Scientist: The target is an Immunity protein 63 domain-containing protein from Clostridium: MIIESKLLKIIEDEIIKACRDEVKEGNSQELLGLEIQYFYDGEFADIGFKIIMFDNDEDEGYSIYKSLILDYQEIKESLLYIIGREEKANKYDTIRTIAKEIKEHIEKIEWNEIVQTSEEFYFDLVNYD

The starting nanobody, numbered sequentially along its chain, is: QVQLVESGGGLVQAGGSLRLSCTASGRTRAINAFAWFRQAPGKEREFLATVYWYSGNTYYMDSVKGRFTISRDKGKNTVYLQMDSLKPEDTAVYYCTAKRGGKTDETYWGQGTQVTVSS

In silico complex, binder last:
């Protein structure tokens, strides 16, 4: 595991908080998916998450993206340190591995105890292009 | 439980353009990605491009990047492949596919549509 347990817990707490802000109790909305997204073009790196919501009254889905690097200063510093110590040729694989570890960690949460989840609720790992 | 119907194939001259359409029906809520593949005579199936349904993120193989554009219309449950600057090498049967979120082995396939590019 590249990410320390303390950092994973901080990231988990922010993802939970973001999902609670978007999917409130008593609404027609439900959490349909969580995608962990990563990007690296040789110069700019990003790791983040996309909350996929479905509104049963509107019969419509939508998504909101949060960047762990752009939107979360404390997490940004820790992630950039891990990525920054890698040789350039290894940074893509390191970034992908971080995103994978986050996804594997949050998959273990009982999400239906946190927010209303869709019957089809899913997780995914996405290379953001 | 998901049906995919392609349309828009046909005969076109080199340098021309075609737009393929793929309409999904059935249990589509959890479909998280659509993709286009093609298969030329005597060759293996080739992945071309994907669009992630709810996010809109796209990915392209280098062989088609800059010439092909994948897009979606959520209101019509339809995915498009805009193919520009067509070459005779693009001649193939084009297939639309759909993948359920989180379920790596659940891929649905359309019947395919023929694209023929003449010199």
């Amino acid at each position: 595991m590249i990410i320390e347990s303390k950092l994973l817990k901080i990231i988990e707490d922010e993802i939970i908080k973001a999902c609670r802000d978007e999917v409130k109790e008593g609404n027609s909305q439900e959490l349909l998916g969580l995608e962990i997204q990563y990007f690296y073009d040789g110069e700019f790196a990003d790791i983040g998450f996309k909350i996929i919501m479905f509104d049963n009254d509107e019969d419509e889905g939508y998504s909101i993206y949060k960047s762990l690097i752009l939107d979360y200063q404390e997490i940004k510093e820790s992630l950039l340190y891990i990525i920054g110590r890698e040789e350039k040729a290894n940074k893509y694989d390191t970034i992908r591995t971080i995103a994978k570890e986050i996804k594997e960690h949050i998959e273990k949460i009982e999400w239906n105890e946190i927010v209303q989840t869709s019957e089809e609720f899913y997780f995914d790992l996405v290379n953001y292009d | 439980q998901v049906q995919l119907v392609e349309s828009g194939g046909g005969l076109v001259q080199a340098g021309g353009s075609l737009r393929l359409s793929c309409t999904a029906s059935g249990r589509t809520r959890a479909i998280n990605a659509f993709a286009w593949f093609r298969q030329a005579p005597g060759k293996e199936r080739e992945f071309l491009a994907t669009v992630y349904w709810y996010s809109g993120n796209t990915y392209y193989m280098d062989s088609v990047k800059g010439r092909f554009t994948i897009s979606r219309d959520k209101g019509k449950n339809t995915v498009y492949l805009q193919m520009d600057s067509l070459k005779p090498e693009d001649t193939a049967v084009y297939y639309c596919t759909a993948k359920r979120g989180g379920k790596t082995d659940e891929t649905y396939w359309g019947q395919g549509t023929q694209v023929t590019v003449s010199s």

Colleague: All the structures and changes in binding here are computed, with none measured.

Scientist: What do R100K and G102S do in CDR3?

Colleague: The pair is a predicted loss, so the starting design stays. Binder Arg100 only grazes target Glu120, and Gly102 brushes target Tyr122, Phe123 and Asp124. The variant has no reliable placement on the target. Lysine keeps the charge, while serine adds a side chain where space may be tight, but either edit could be responsible.

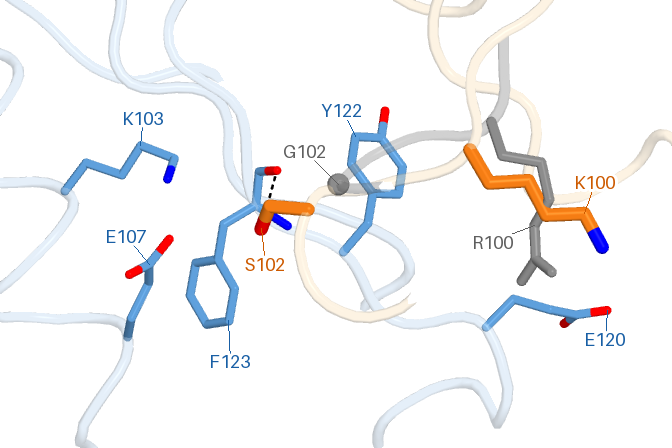
R100K and G102S near target Glu120, Tyr122 and Phe123, with old side chains gray, new ones orange and target residues blue. The close-ups each come from a single predicted structure, whose polar contacts are dashed; the text counts only contacts that most of the models share.

Scientist: How about S55T and T58K in CDR2, with G101F in CDR3?

Colleague: This variant ranks worse and is set aside. Originally, binder Ser55 rests against target Lys50, while Thr58 and Gly101 make only glancing contact. With the edits, no dependable complex emerges. All three enlarge a residue, so crowding is plausible, especially where a ring replaces glycine.

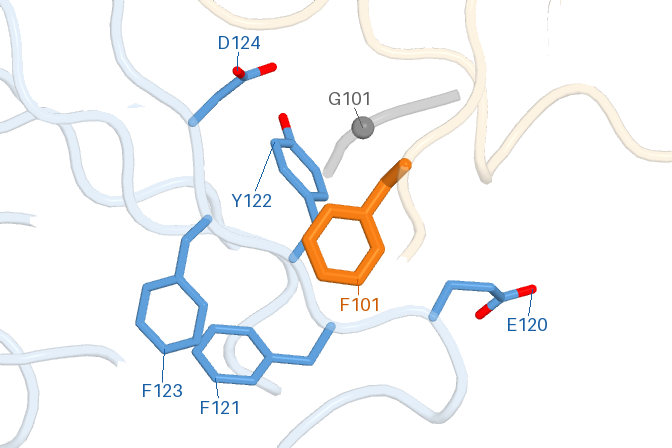
G101F overlaid on the earlier pose, near target Glu120, Tyr122 and Asp124.

Scientist: And R29L in CDR1, with Y54V and Y59K in CDR2?

Colleague: They are predicted to diminish binding and are dropped. Binder Arg29 forms a salt bridge with target Glu30, hydrogen-bonds to Asn56 and lies against Phe54 and Glu120. Leucine cannot supply those polar bonds. Valine is also much smaller than binder Tyr54, which covers target Leu32, Ile52 and Gly61. The variant's placement is uncertain, plausibly because two anchors change at once.

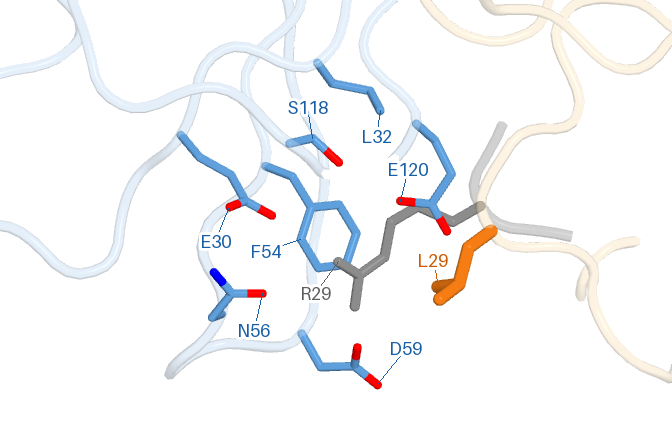
R29L overlaid on the earlier pose, near target Glu30, Phe54, Asn56 and Glu120.

Scientist: What about N32F in CDR1, with T58K?

Colleague: That is a predicted gain, and it becomes the best design so far. Binder Asn32 lies against target Tyr122 and hydrogen-bonds to Asp124. Phenylalanine gives up the bond and packs against both, and its ring may suit the aromatic Tyr122. Binder Tyr52 now hydrogen-bonds to target Asp124 instead, although binder Tyr54 loses a backbone hydrogen bond with target Ser63. Lys58 only skims target Asn127 and Asp129, but its charge may help on this acidic surface. The credit belongs to the pair.

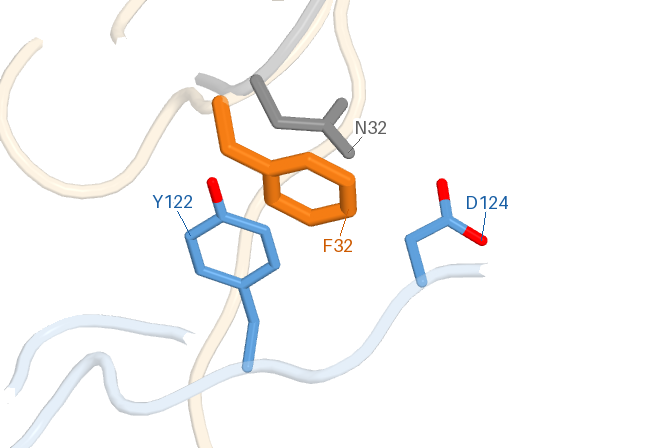
N32F beside target Tyr122 and Asp124.

Scientist: How do Y52R in CDR2 and K99T and G101R in CDR3 fare?

Colleague: They rank far worse than the best design so far. Binder Tyr52 sits against target Glu35, Asp124 and Val126, and binder Lys99 forms a salt bridge with Asp124. The edits replace both partners of that aspartate, and put a long side chain on position 101. No convincing arrangement is found, so whether either arginine could compensate is unclear.

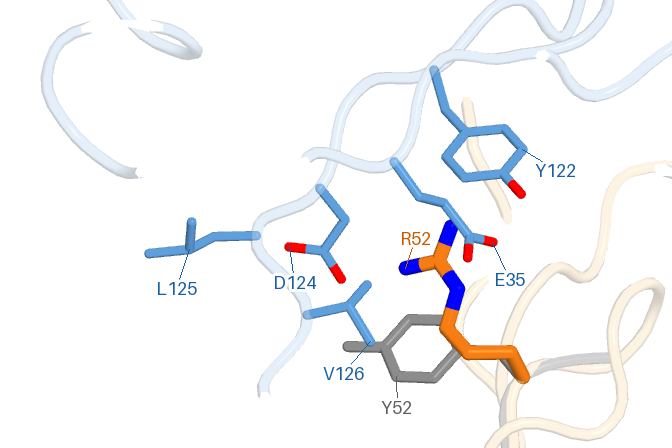
Y52R overlaid on the earlier pose, near target Glu35, Asp124 and Val126.

Scientist: Suppose we take F32N, S55T and, in CDR3, T104S?

Colleague: The result is a large predicted loss, with no trustworthy pose. Binder Thr104 has no lasting contact to lose, but F32N removes the ring from target Tyr122. Binder Ser55 hydrogen-bonds to target Glu35 beside Lys50, where threonine's extra methyl might fit poorly. Asn32 is compatible with the starting pose, so that reversal may not be the whole explanation.

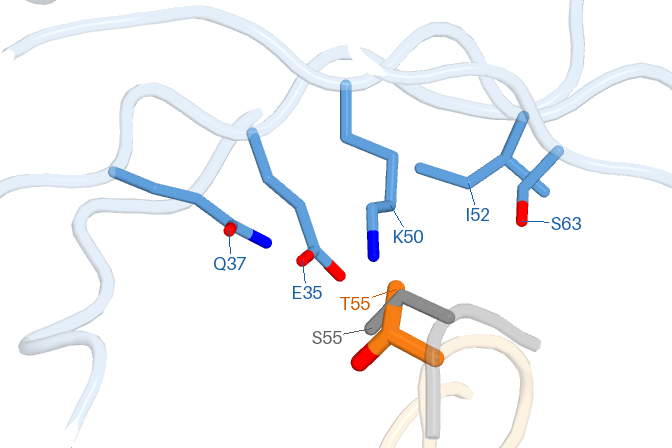
S55T near target Glu35, Gln37 and Lys50.

Scientist: What happens with T28I and A30P in CDR1?

Colleague: They are predicted to be harmful and are not kept. Binder position 28 stays clear of the target either way. Ala30 nestles against target Glu120, whereas proline hardly reaches it. Farther off, binder Lys65 and Lys99 lose their salt bridges to target Asp129 and Asp124, and binder Asn57 leaves target Tyr128. Proline may restrict the loop enough to shift the whole fit.

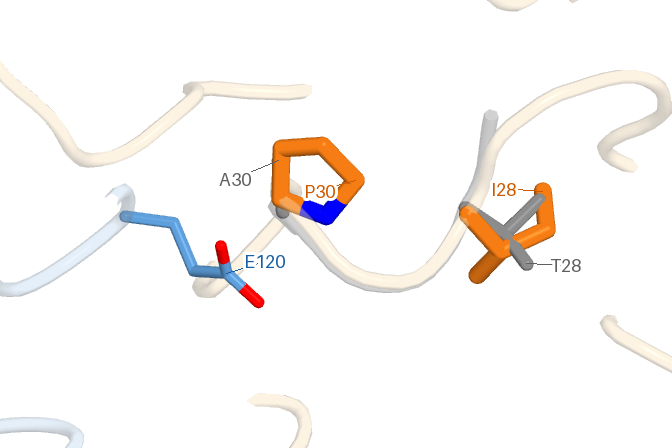
A30P and T28I, with target Glu120.

Scientist: And R29K and A30G, together with N57P in CDR2?

Colleague: These are predicted to boost binding greatly, making this the best design so far. Binder Lys29 retains arginine's contacts, including salt bridges to target Glu30 and Glu120, while Gly30 only brushes the surface. Pro57 gives up asparagine's hydrogen bonds to target Gln37 and Lys50 but still packs against Val126 and Tyr128. Binder Arg27 also loses a salt bridge to target Glu120. These contacts don't explain the gain. Perhaps glycine lets CDR1 relax while proline steadies CDR2.

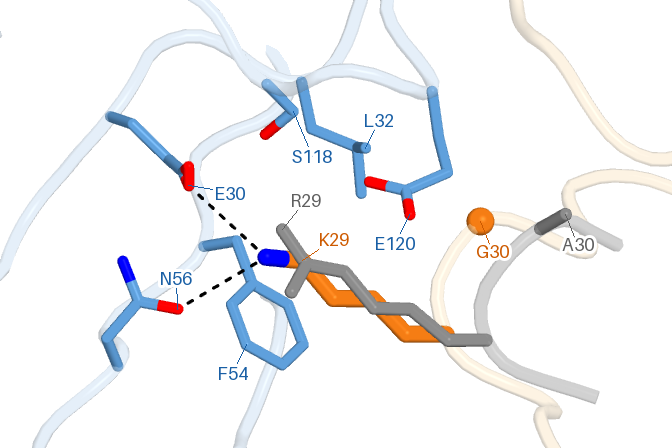
R29K and A30G near target Glu30, Phe54, Asn56 and Glu120.

Scientist: From there, what do F32L, Y52W and G101S do?

Colleague: The variant ranks much worse and has no credible placement. Leucine removes the ring that binder Phe32 sets against target Tyr122. Tryptophan is bulkier than binder Tyr52 and lacks its hydroxyl, which could upset the hydrogen bond to target Asp124. Gly101 changes too, so the blame cannot be divided.

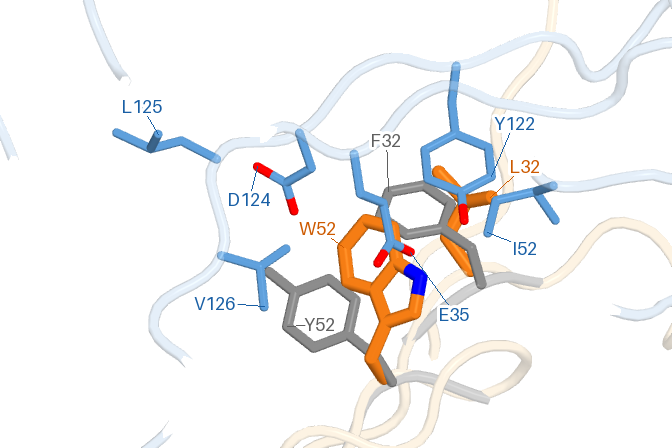
Y52W and F32L overlaid on the earlier pose, near target Tyr122, Asp124 and Val126.

Scientist: How about S55E, P57S and G101N?

Colleague: That combination is predicted to be very harmful. Binder Ser55 hydrogen-bonds to target Glu35 and, through a backbone bond, to Lys50. Glutamate might be drawn to the lysine, but would put like charges together at Glu35. Serine at 57 offers target Val126 and Tyr128 less nonpolar surface than proline. These are only possible reasons, since the new pose is unresolved.

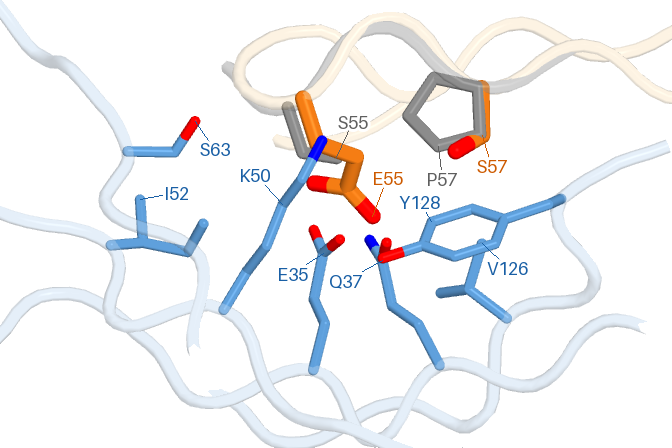
S55E and P57S overlaid on the earlier pose, near target Glu35, Lys50, Val126 and Tyr128.

Scientist: What comes of K29N with G102K?

Colleague: A large predicted loss, with no settled complex. Asparagine is short and neutral, so it cannot reproduce binder Lys29's salt bridges to target Glu30 and Glu120. Binder Gly102 now forms backbone-to-backbone hydrogen bonds with target Glu120 and Phe121. So close an approach may leave no room for a side chain, which would also fit the earlier result with serine.

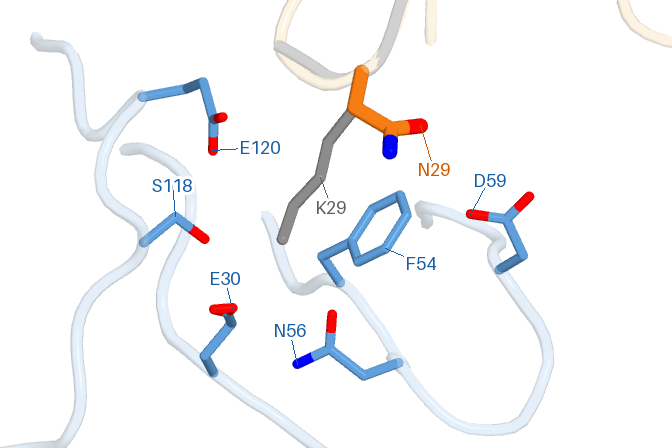
K29N overlaid on the earlier pose, near target Glu30, Asn56 and Glu120.

Scientist: And K29R with G101I?

Colleague: They are predicted to diminish binding sharply, and the placement becomes unreliable. In an earlier design, binder Arg29 makes the same contacts as lysine, so suspicion leans toward Ile101. Gly101 only skims target Glu120, Phe121 and Tyr122, but a branched residue could distort the neighboring backbone bonds. That remains an inference.

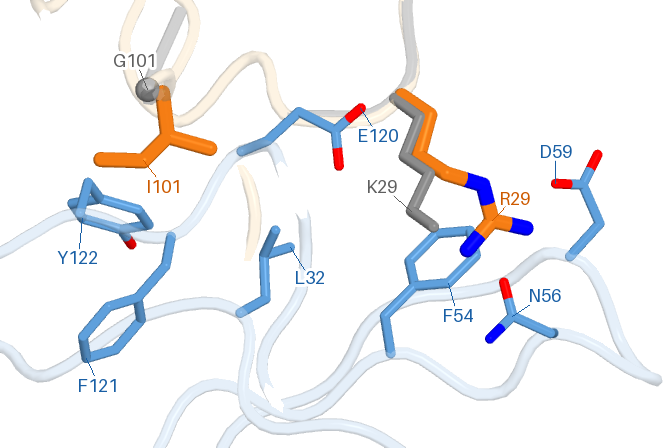
K29R and G101I overlaid on the earlier pose, near target Phe54, Glu120 and Tyr122.

Scientist: What about Y52R with P57M?

Colleague: This ranks worse, so the best design so far stands. Binder Arg52 trades tyrosine's hydrogen bond and packing at target Asp124 for a salt bridge, and still touches Val126. Met57 keeps the contacts with target Val126 and Tyr128 and adds Gln37. The contacts look reasonable, so the cost may lie in replacing two rings with flexible chains.

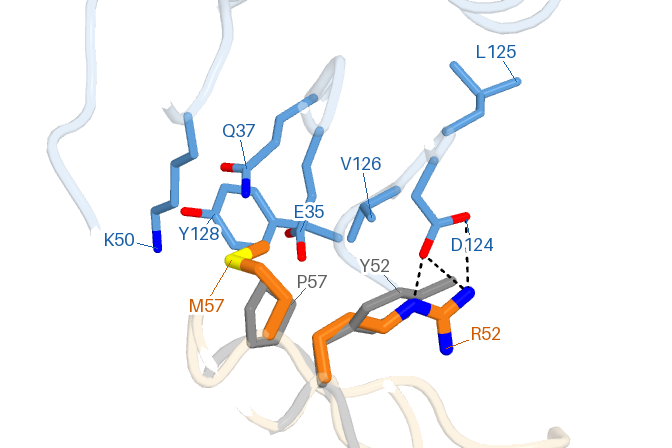
P57M and Y52R near target Gln37, Asp124, Val126 and Tyr128.

Scientist: How do K29Y, P57Y and G101M compare?

Colleague: They rank far worse, with no well-defined pose. Tyrosine at binder position 29 removes the positive charge between target Glu30 and Glu120. At 57, it puts a much larger ring where proline meets target Val126 and Tyr128. Methionine takes away Gly101's backbone freedom. Any of these could matter.

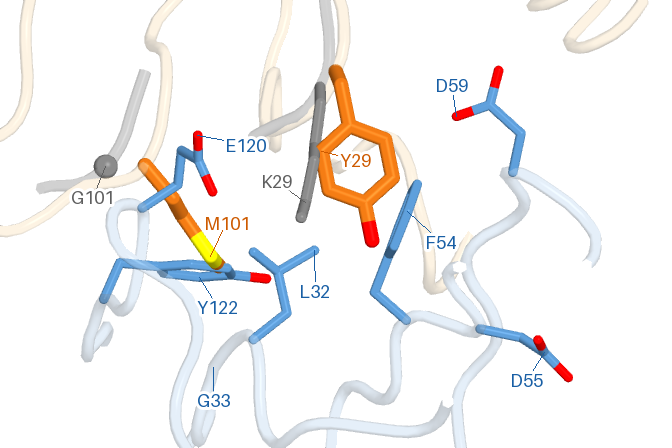
K29Y and G101M overlaid on the earlier pose, near target Phe54, Glu120 and Tyr122.

Scientist: And I31L in CDR1, with Y59R in CDR2?

Colleague: The pair is predicted to be helpful, and both edits are kept. Binder position 31 has no persistent target contact before or after, and Arg59, like tyrosine, only grazes target Asp129. The new contacts come from binder Arg27, which forms salt bridges with target Glu119 and Glu120. Leucine may adjust CDR1, and arginine may add general attraction to the acidic target, but neither effect is isolated.

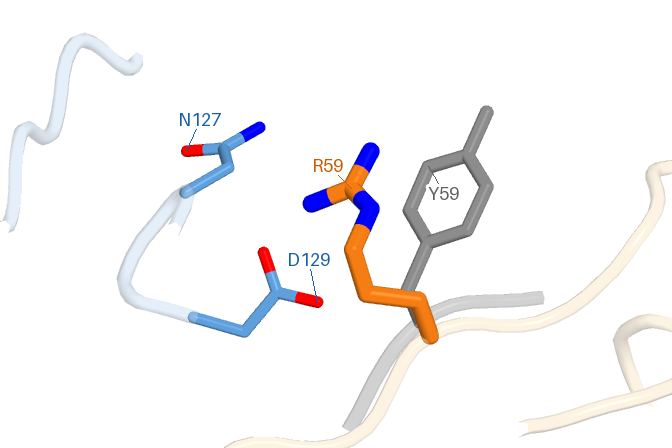
Y59R near target Asn127 and Asp129.

Scientist: Which design is best overall?

Colleague: That one, carrying R29K, A30G, I31L, N32F, N57P, T58K and Y59R. It ranks far better than the start and has a confidently predicted interface: QVQLVESGGGLVQAGGSLRLSCTASGRTKGLFAFAWFRQAPGKEREFLATVYWYSGPKRYMDSVKGRFTISRDKGKNTVYLQMDSLKPEDTAVYYCTAKRGGKTDETYWGQGTQVTVSS

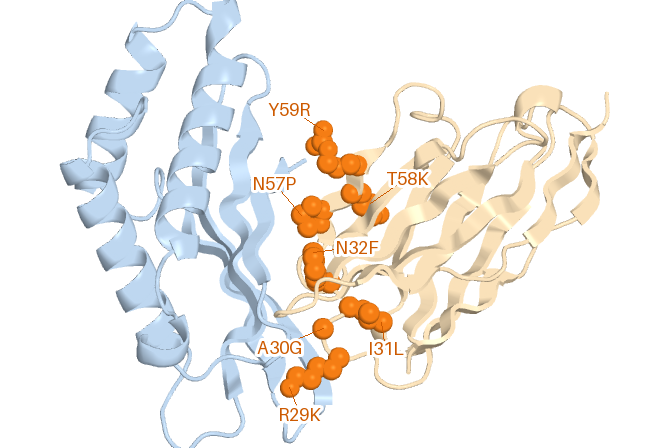
The final complex, with the target pale blue, the binder pale orange and side chains that differ from the start as orange spheres.

Scientist: So what does this target want from a binder?

Colleague: The predictions favor long, positive side chains at binder positions 27 and 29, facing target Glu30, Glu119 and Glu120. They favor aromatic rings too: binder Phe32 against target Tyr122, Tyr52 against Asp124 and Val126, and Tyr54 over Leu32, Ile52 and Gly61. Small Ser55 suits target Glu35 and Lys50, and compact Pro57 suits Val126 and Tyr128. In CDR3, binder Arg100 rests on target Glu120, while Gly102 bonds to the target's backbone.

The predictions disfavor removing the charge at binder position 29, enlarging Ser55, replacing Tyr52 or Pro57, and adding side chains at Gly101 or Gly102. Because the edits always come in groups, these are patterns across variants, and no single edit's effect is established.